Researcher: A loop phenylalanine, with histidines and acidic residues nearby, marks this site on intraflagellar transport protein 25 homolog.

The target sequence is: MRAADWCLSAAGAALVMATSSDTEHPARNVADGSSDTFWTTTGMFPQEFIIGFPKRVTISKVGIQCYLVRSLRIERSVSKDPVDFKECVEKDLQHTEGQLQMEEFPLPDFQATYLRFIIKSAFDHFVSVHRVMAEGTAEDT

The starting nanobody, numbered sequentially rather than by an antibody scheme, is: DVQLVESGGGLVQPGGSLRLSCAASESIAGFLFIAWYRQGPGEQRELVAVISGGGYGTYADSVKGRFTISRDNAKNMVYLLMSNLRPEDTAVYYCNRPGSRPWGQGTQVTVSS

Predicted structure:
């Protein structure tokens, strides 16, 4: 089964961990498919969140829509628990006032049960993450 | 560039209230975020509150429940309503777009008995 976005809550993805949370801007907002909702960090960097898939997926592209993010690292795990993460990509992003950072990372196919998004640094005292995406395939049943 | 000018600071007793204003030189309707910051004597500037384009506020833990950020796009204004003020809230307060330079002059808030 191929899906354009395995990170959607509607596709069974779950927000399993976030290092900070605001009641009005919780981390699960990254998984609702809307750029109008977002997670806002409330503490010192680095900050991170982890998306869990309902099953093992083979991912070919990861995307993120965010703001004020300077240094981003994305990791994956194939474990049953959110442990043993390996790097997928690390990139310094550009900031343009008033424009969301829209990043896509086509990658050699990899398997994952979890994706970990690490915001290593920011252009200000917080960042917002509006949406994350993972294009790929999963086993039927 | 949009200019953001702070006003409304003053001297207030502990437990008192103030409303700070941030006047924009141009429309703020399309801004993703506008924020209030503060810098106390000998301290680094810290984030106080952020308001999104949709009007959702985020607050530093030290001010949650006491401060309210709001925006009025029609008037090109952002406000910080400060209630139950404490001496540790004494600072110069700044309004800016996150990630933006330069900073305005700020507005002084002094909480003293």
């Amino acid at each position: 089964m191929r899906a354009a976005d395995w990170c959607l809550s509607a596709a069974g993805a779950a927000l399993v961990m976030a290092t900070s949370s605001d009641t009005e801007h919780p981390a699960r907002n990254v998984a609702d498919g809307s750029s109008d909702t977002f997670w806002t960090t409330t503490g010192m960097f680095p900050q991170e969140f982890i998306i869990g898939f309902p099953k093992r997926v083979t991912i070919s592209k990861v995307g993120i829509q965010c703001y004020l993010v300077r240094s981003l690292r994305i990791e994956r795990s194939v474990s049953k628990d959110p442990v043993d993460f390996k790097e997928c990509v690390e990139k310094d992003l550009q900031h343009t006032e008033g424009q969301l950072q829209m990043e896509e990372f086509p990658l050699p196919d990899f398997q994952a049960t979890y994706l970990r998004f690490i915001i290593k640094s920011a252009f200000d005292h917080f960042v917002s993450v509006h949406r994350v995406m993972a294009e790929g395939t999963a086993e039927d049943t | 560039d949009v200019q953001l000018v702070e006003s409304g600071g003053g001297l207030v007793q502990p437990g008192g209230s103030l409303r700070l204003s941030c006047a924009a030189s141009e429309s703020i309707a399309g801004f993703l975020f506008i924020a209030w910051y503060r810098q106390g004597p000998g301290e680094q500037r810290e984030l106080v509150a952020v308001i999104s384009g949709g009007g959702y506020g985020t607050y530093a833990d030290s001010v949650k429940g006491r401060f309210t950020i709001s925006r009025d796009n029609a008037k090109n204004m952002v406000y910080l309503l400060m209630s139950n003020l404490r001496p540790e809230d004494t600072a110069v307060y700044y309004c800016n777009r996150p990630g933006s330079r330069p900073w305005g002059q700020g507005t002084q808030v002094t909480v003293s008995s």

Modeller: Every structure and every change in binding here is computed, not measured.

Researcher: What does S100N in CDR3 do?

Modeller: Predicted binding is stronger, so the mutation is kept. Serine hydrogen-bonds to target Glu97, whereas asparagine rests against that residue. The exchange does not obviously explain the gain.

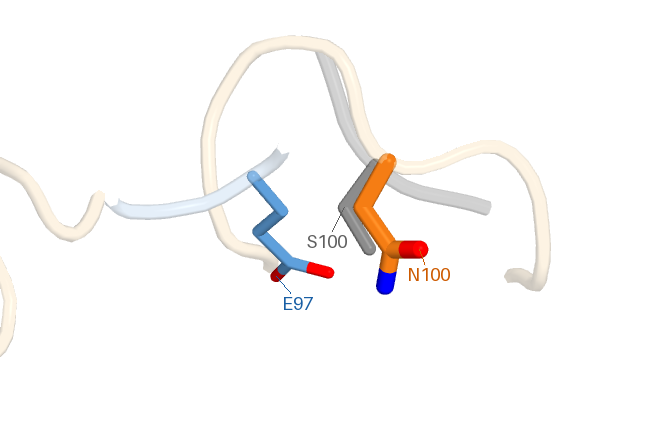
S100N beside target Glu97, with the old side chain gray, the new one orange and target residues blue. Each close-up shows one of several predicted models, with close polar atoms joined by dashes; only those that persist from model to model count as bonds in the text.

Researcher: And G57H in CDR2?

Modeller: The modelled interaction gets much weaker, and glycine stays. Gly57 has no consistent target contact, and the histidine variant cannot be placed reliably. Perhaps the loop, as it stands, cannot accommodate a side chain here.

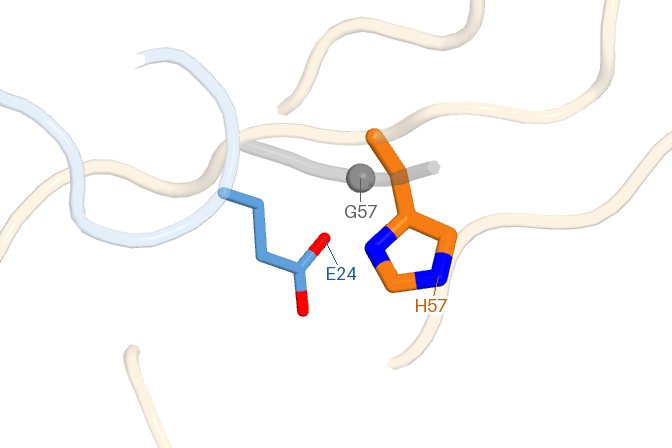
G57H near target Glu24.

Researcher: What about R97Y in CDR3?

Modeller: It is computed to be highly unfavorable and is dropped. The binder's Arg97 forms a salt bridge with the target's Glu97, and with tyrosine no dependable complex emerges. A neutral ring probably cannot replace that charge pairing.

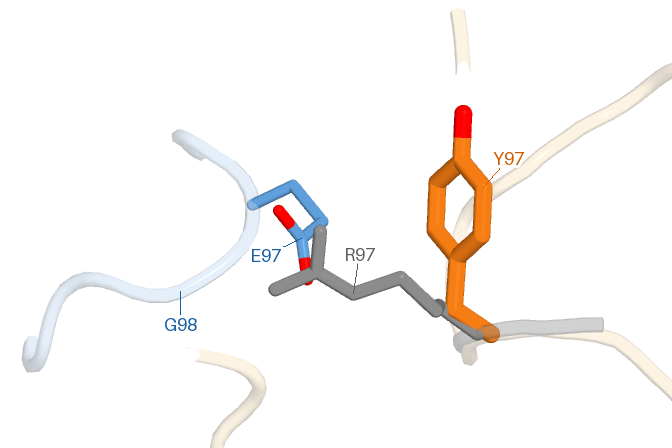
R97Y with target Glu97 and Gly98.

Researcher: How does V50M in CDR2 fare?

Modeller: Predicted binding is far weaker, so valine remains. Valine sits against target Phe126; methionine keeps that contact and also reaches target Thr40. More contact need not mean a better fit, and the longer, flexible chain may crowd a space suited to valine.

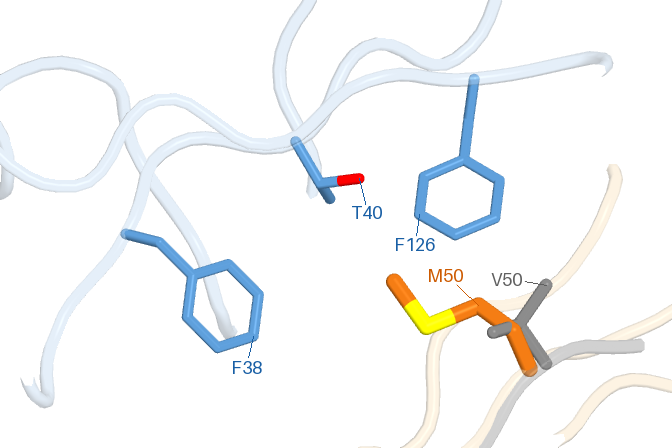
V50M with target Phe38, Thr40 and Phe126.

Researcher: What happens with Y56S, in the same loop?

Modeller: The modelled interaction gets stronger, and Y56S joins S100N. Tyrosine only grazes target Glu24 and His25, while serine hydrogen-bonds to His25. Binder Thr58 gains a hydrogen bond to that histidine too, suggesting that the smaller side chain lets the loop settle closer.

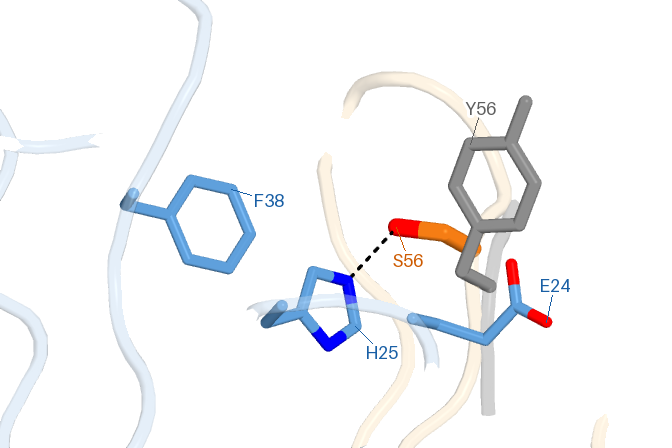
Y56S with target Glu24, His25 and Phe38.

Researcher: And T58I, further along CDR2?

Modeller: Predicted binding is essentially unchanged, so threonine stays. It touches target Asp22 and hydrogen-bonds to His25, whereas isoleucine lies against target His25, Phe38 and Thr40. Added nonpolar contact may offset the lost bond.

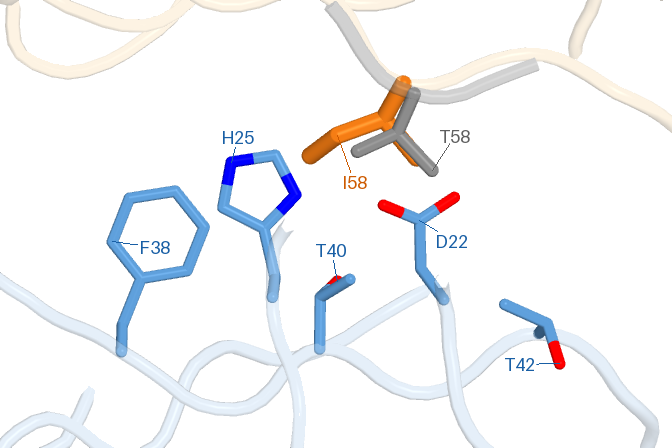
T58I with target Asp22, His25, Phe38, Thr40 and Thr42.

Researcher: What about T58H together with G99L in CDR3?

Modeller: The pair is computed to be very unfavorable, and neither is kept. In the best design so far, Thr58 hydrogen-bonds to target His25 and the Gly99 backbone to target Asp124. The variant has no reliable binding geometry, and this pairing cannot show which mutation is responsible.

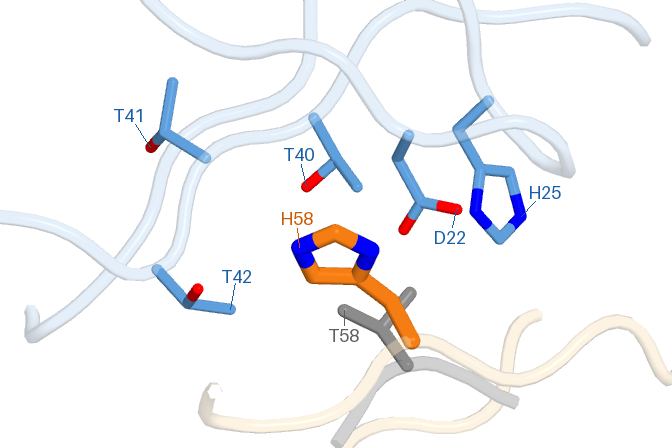
T58H with target Asp22, His25, Thr40, Thr41 and Thr42.

Researcher: What does G57H do on the present design?

Modeller: Predicted binding is stronger, and His57 is carried forward. Glycine only skims target Asp22, Glu24 and His25. Histidine brings a backbone hydrogen bond with Glu24, and binder Ser56 now nestles against His25. Only Y56S separates this variant from the earlier G57H one, so removing the neighboring tyrosine plausibly makes room.

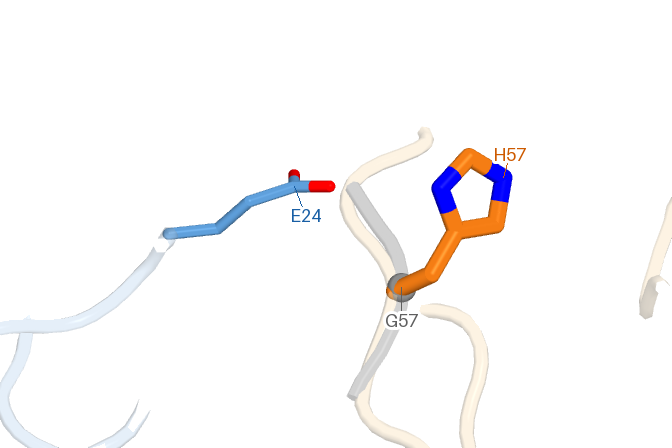
G57H beside target Glu24.

Researcher: And G99L alone?

Modeller: The modelled interaction gets far weaker, so Gly99 stays. Its backbone bonds to target Asp124, while the leucine variant finds no convincing placement. Glycine may permit a backbone shape or close approach that leucine cannot.

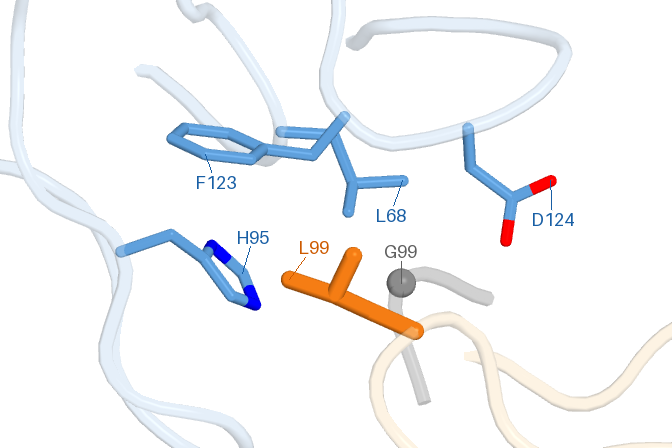
G99L with target Leu68, His95, Phe123 and Asp124.

Researcher: How about P98H, next door in CDR3?

Modeller: Predicted binding is much weaker, and proline is retained. It fits against target Leu68, Asp124 and Phe126; with histidine, the arrangement of the complex is uncertain. Proline's compact ring likely both fills this spot and stiffens the loop.

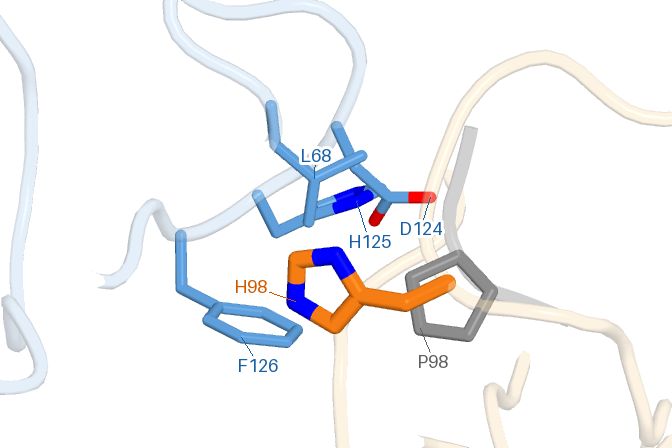
P98H laid onto the earlier design's pose, with target Leu68, Asp124, His125 and Phe126.

Researcher: What does F33D in CDR1 do?

Modeller: It is computed to be strongly unfavorable and is discarded. Binder Phe33 lies among target Phe38, Tyr67, Phe126 and Ser128, a largely aromatic patch. Aspartate yields no trustworthy complex, probably because a small charged group cannot cover that surface and is costly to bury.

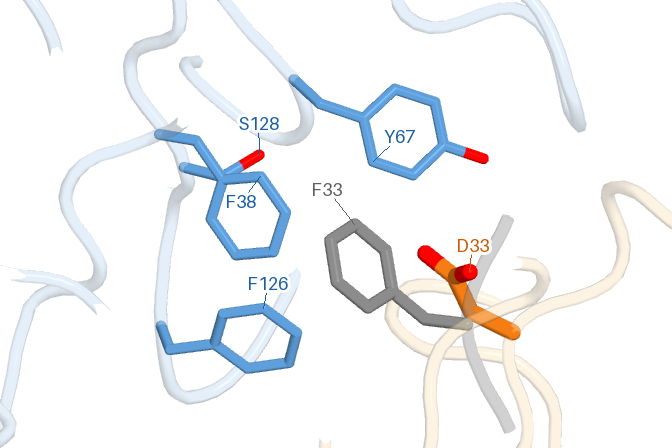
F33D laid onto the earlier design's pose, with target Phe38, Tyr67, Phe126 and Ser128.

Researcher: And L32F in CDR1 combined with P98V?

Modeller: Together they make predicted binding far weaker, so both are dropped. Binder Leu32 normally touches target Tyr67 and Gly98, while binder Pro98 meets Leu68, Asp124 and Phe126. The variant cannot be positioned with confidence. Extra bulk or lost rigidity could be the cause.

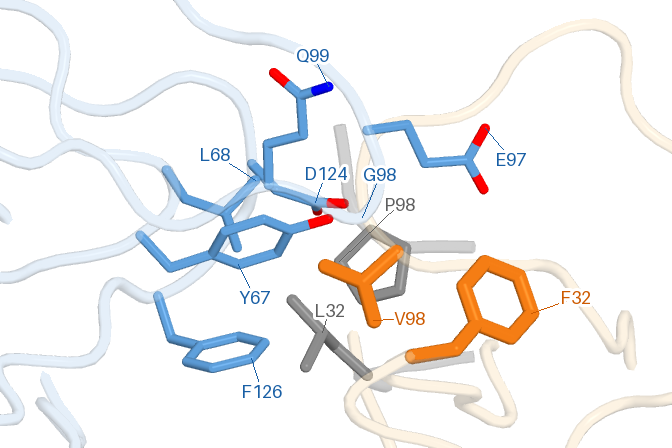
P98V and L32F with target Tyr67, Leu68, Glu97, Gly98, Gln99, Asp124 and Phe126.

Researcher: What about G54K with T58I, both in CDR2?

Modeller: This pair is computed to be favorable, and both are kept. Gly54 has no lasting contact, but lysine reaches target Asp36. Ile58 trades threonine's contacts with target Asp22 and His25 for Thr40 and Phe126, and the binder's framework Lys64 gains a salt bridge to Asp22. Charge matching and nonpolar contact may both help. T58I alone is neutral in the earlier design lacking His57, so neither mutation can take sole credit.

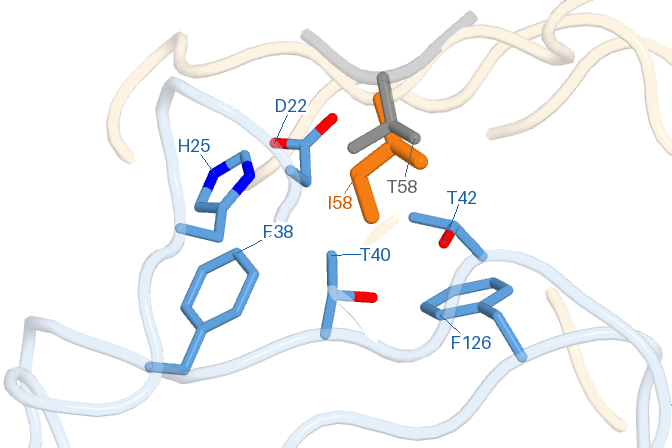
T58I with target Asp22, His25, Phe38, Thr40, Thr42 and Phe126.

Researcher: How does S56L fare?

Modeller: The modelled interaction gets much weaker, and serine stays. Leucine touches target His25 and Phe38 but lacks serine's hydrogen bond to His25, and binder His57 loses its backbone bond with Glu24. A new salt bridge from binder Lys54 to target Asp36 does not compensate. Taken with tyrosine, this suggests position 56 suits something small and polar.

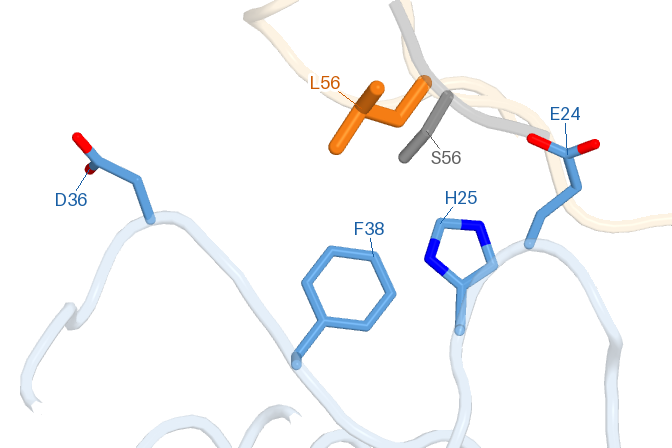
S56L with target Glu24, His25, Asp36 and Phe38.

Researcher: And P98S?

Modeller: Predicted binding is weaker, so it is not kept. Serine retains proline's contact with target Phe126 but loses Leu68 and Asp124, consistent with the ring's shape mattering here.

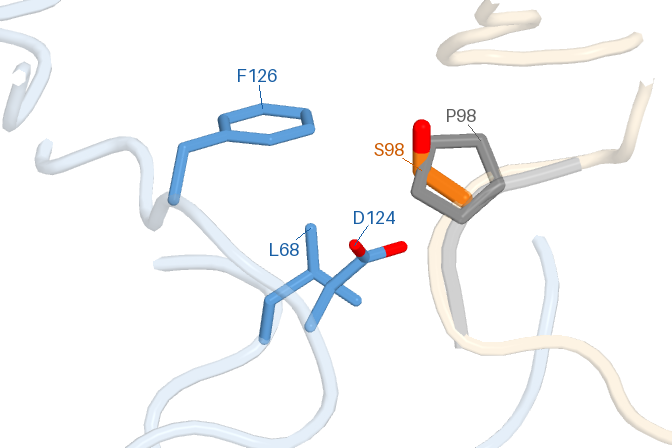
P98S with target Leu68, Asp124 and Phe126.

Researcher: What happens with F33N?

Modeller: It is computed to be very unfavorable, and Phe33 remains. In place of phenylalanine's fit against the target's aromatic patch, there is no credible bound arrangement. Asparagine is neutral, so losing the large nonpolar ring probably explains this and F33D better than charge alone.

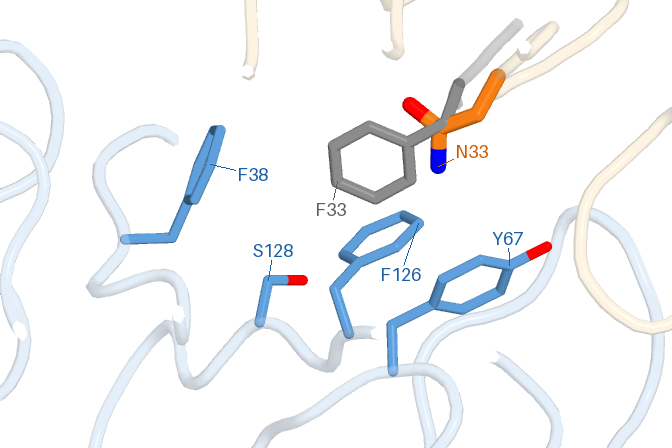
F33N with target Phe38, Tyr67, Phe126 and Ser128.

Researcher: And G99L on the best design so far?

Modeller: Predicted binding is again far weaker, and glycine stays. Leucine now contacts target Leu68, His95 and Phe123, but the backbone bond to Asp124 disappears. Elsewhere, binder Ser56 and Ile58 gain contact with target Phe38, and binder Pro98 with Tyr67. However, binder Phe33 leaves target Ser128, Ser52 leaves target Phe38, and Ser56 loses its bond to target His25. The added bulk seems to shift the whole interface.

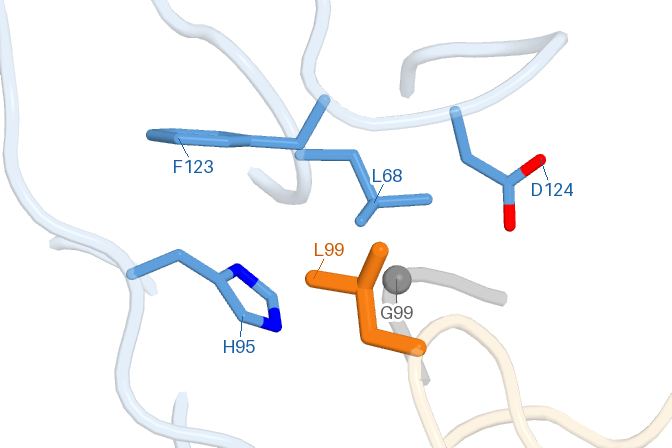
G99L with target Leu68, His95, Phe123 and Asp124.

Researcher: Which design is best overall?

Modeller: The one carrying G54K, Y56S, G57H, T58I and S100N. Its predicted binding is far stronger than the starting design's, and its interface is modelled with confidence.

Its sequence is: DVQLVESGGGLVQPGGSLRLSCAASESIAGFLFIAWYRQGPGEQRELVAVISGKGSHIYADSVKGRFTISRDNAKNMVYLLMSNLRPEDTAVYYCNRPGNRPWGQGTQVTVSS

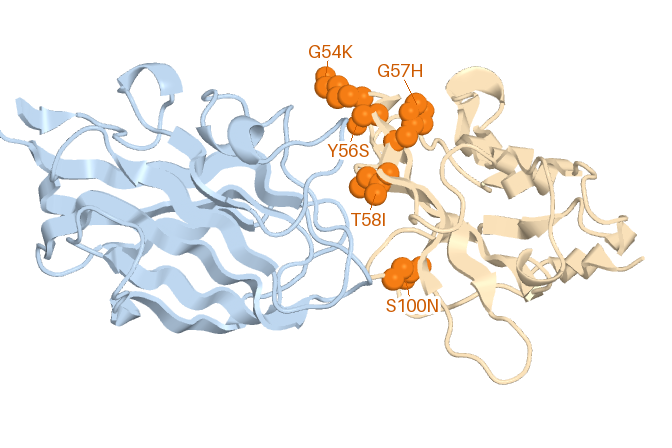
The final complex, with the target pale blue, the binder pale orange and side chains that differ from the start as orange spheres.

Researcher: What does this target want from a binder?

Modeller: The predictions favor a nonpolar center around target Phe126, formed by the binder's aromatic Phe33, compact Val50 and rigid Pro98, with Leu47 and Ile58 alongside. In CDR3 they favor a positive Arg97 facing target Glu97, and glycine at 99, whose backbone bonds to target Asp124. Framework Tyr37 and Arg45 also hydrogen-bond to target Asp124 and His125 respectively, though no variant tests them.

In CDR2, they favor a small polar Ser56 against target His25, with histidine at 57 once that serine is present. Binder lysines at 54 and 64 complement target Asp36 and Asp22. They disfavor small polar residues at 33, bulk at 56 or 99, a longer chain at 50, and replacing Arg97 or Pro98. New contacts tend not to pay when they displace hydrogen bonds that hold the loops in place.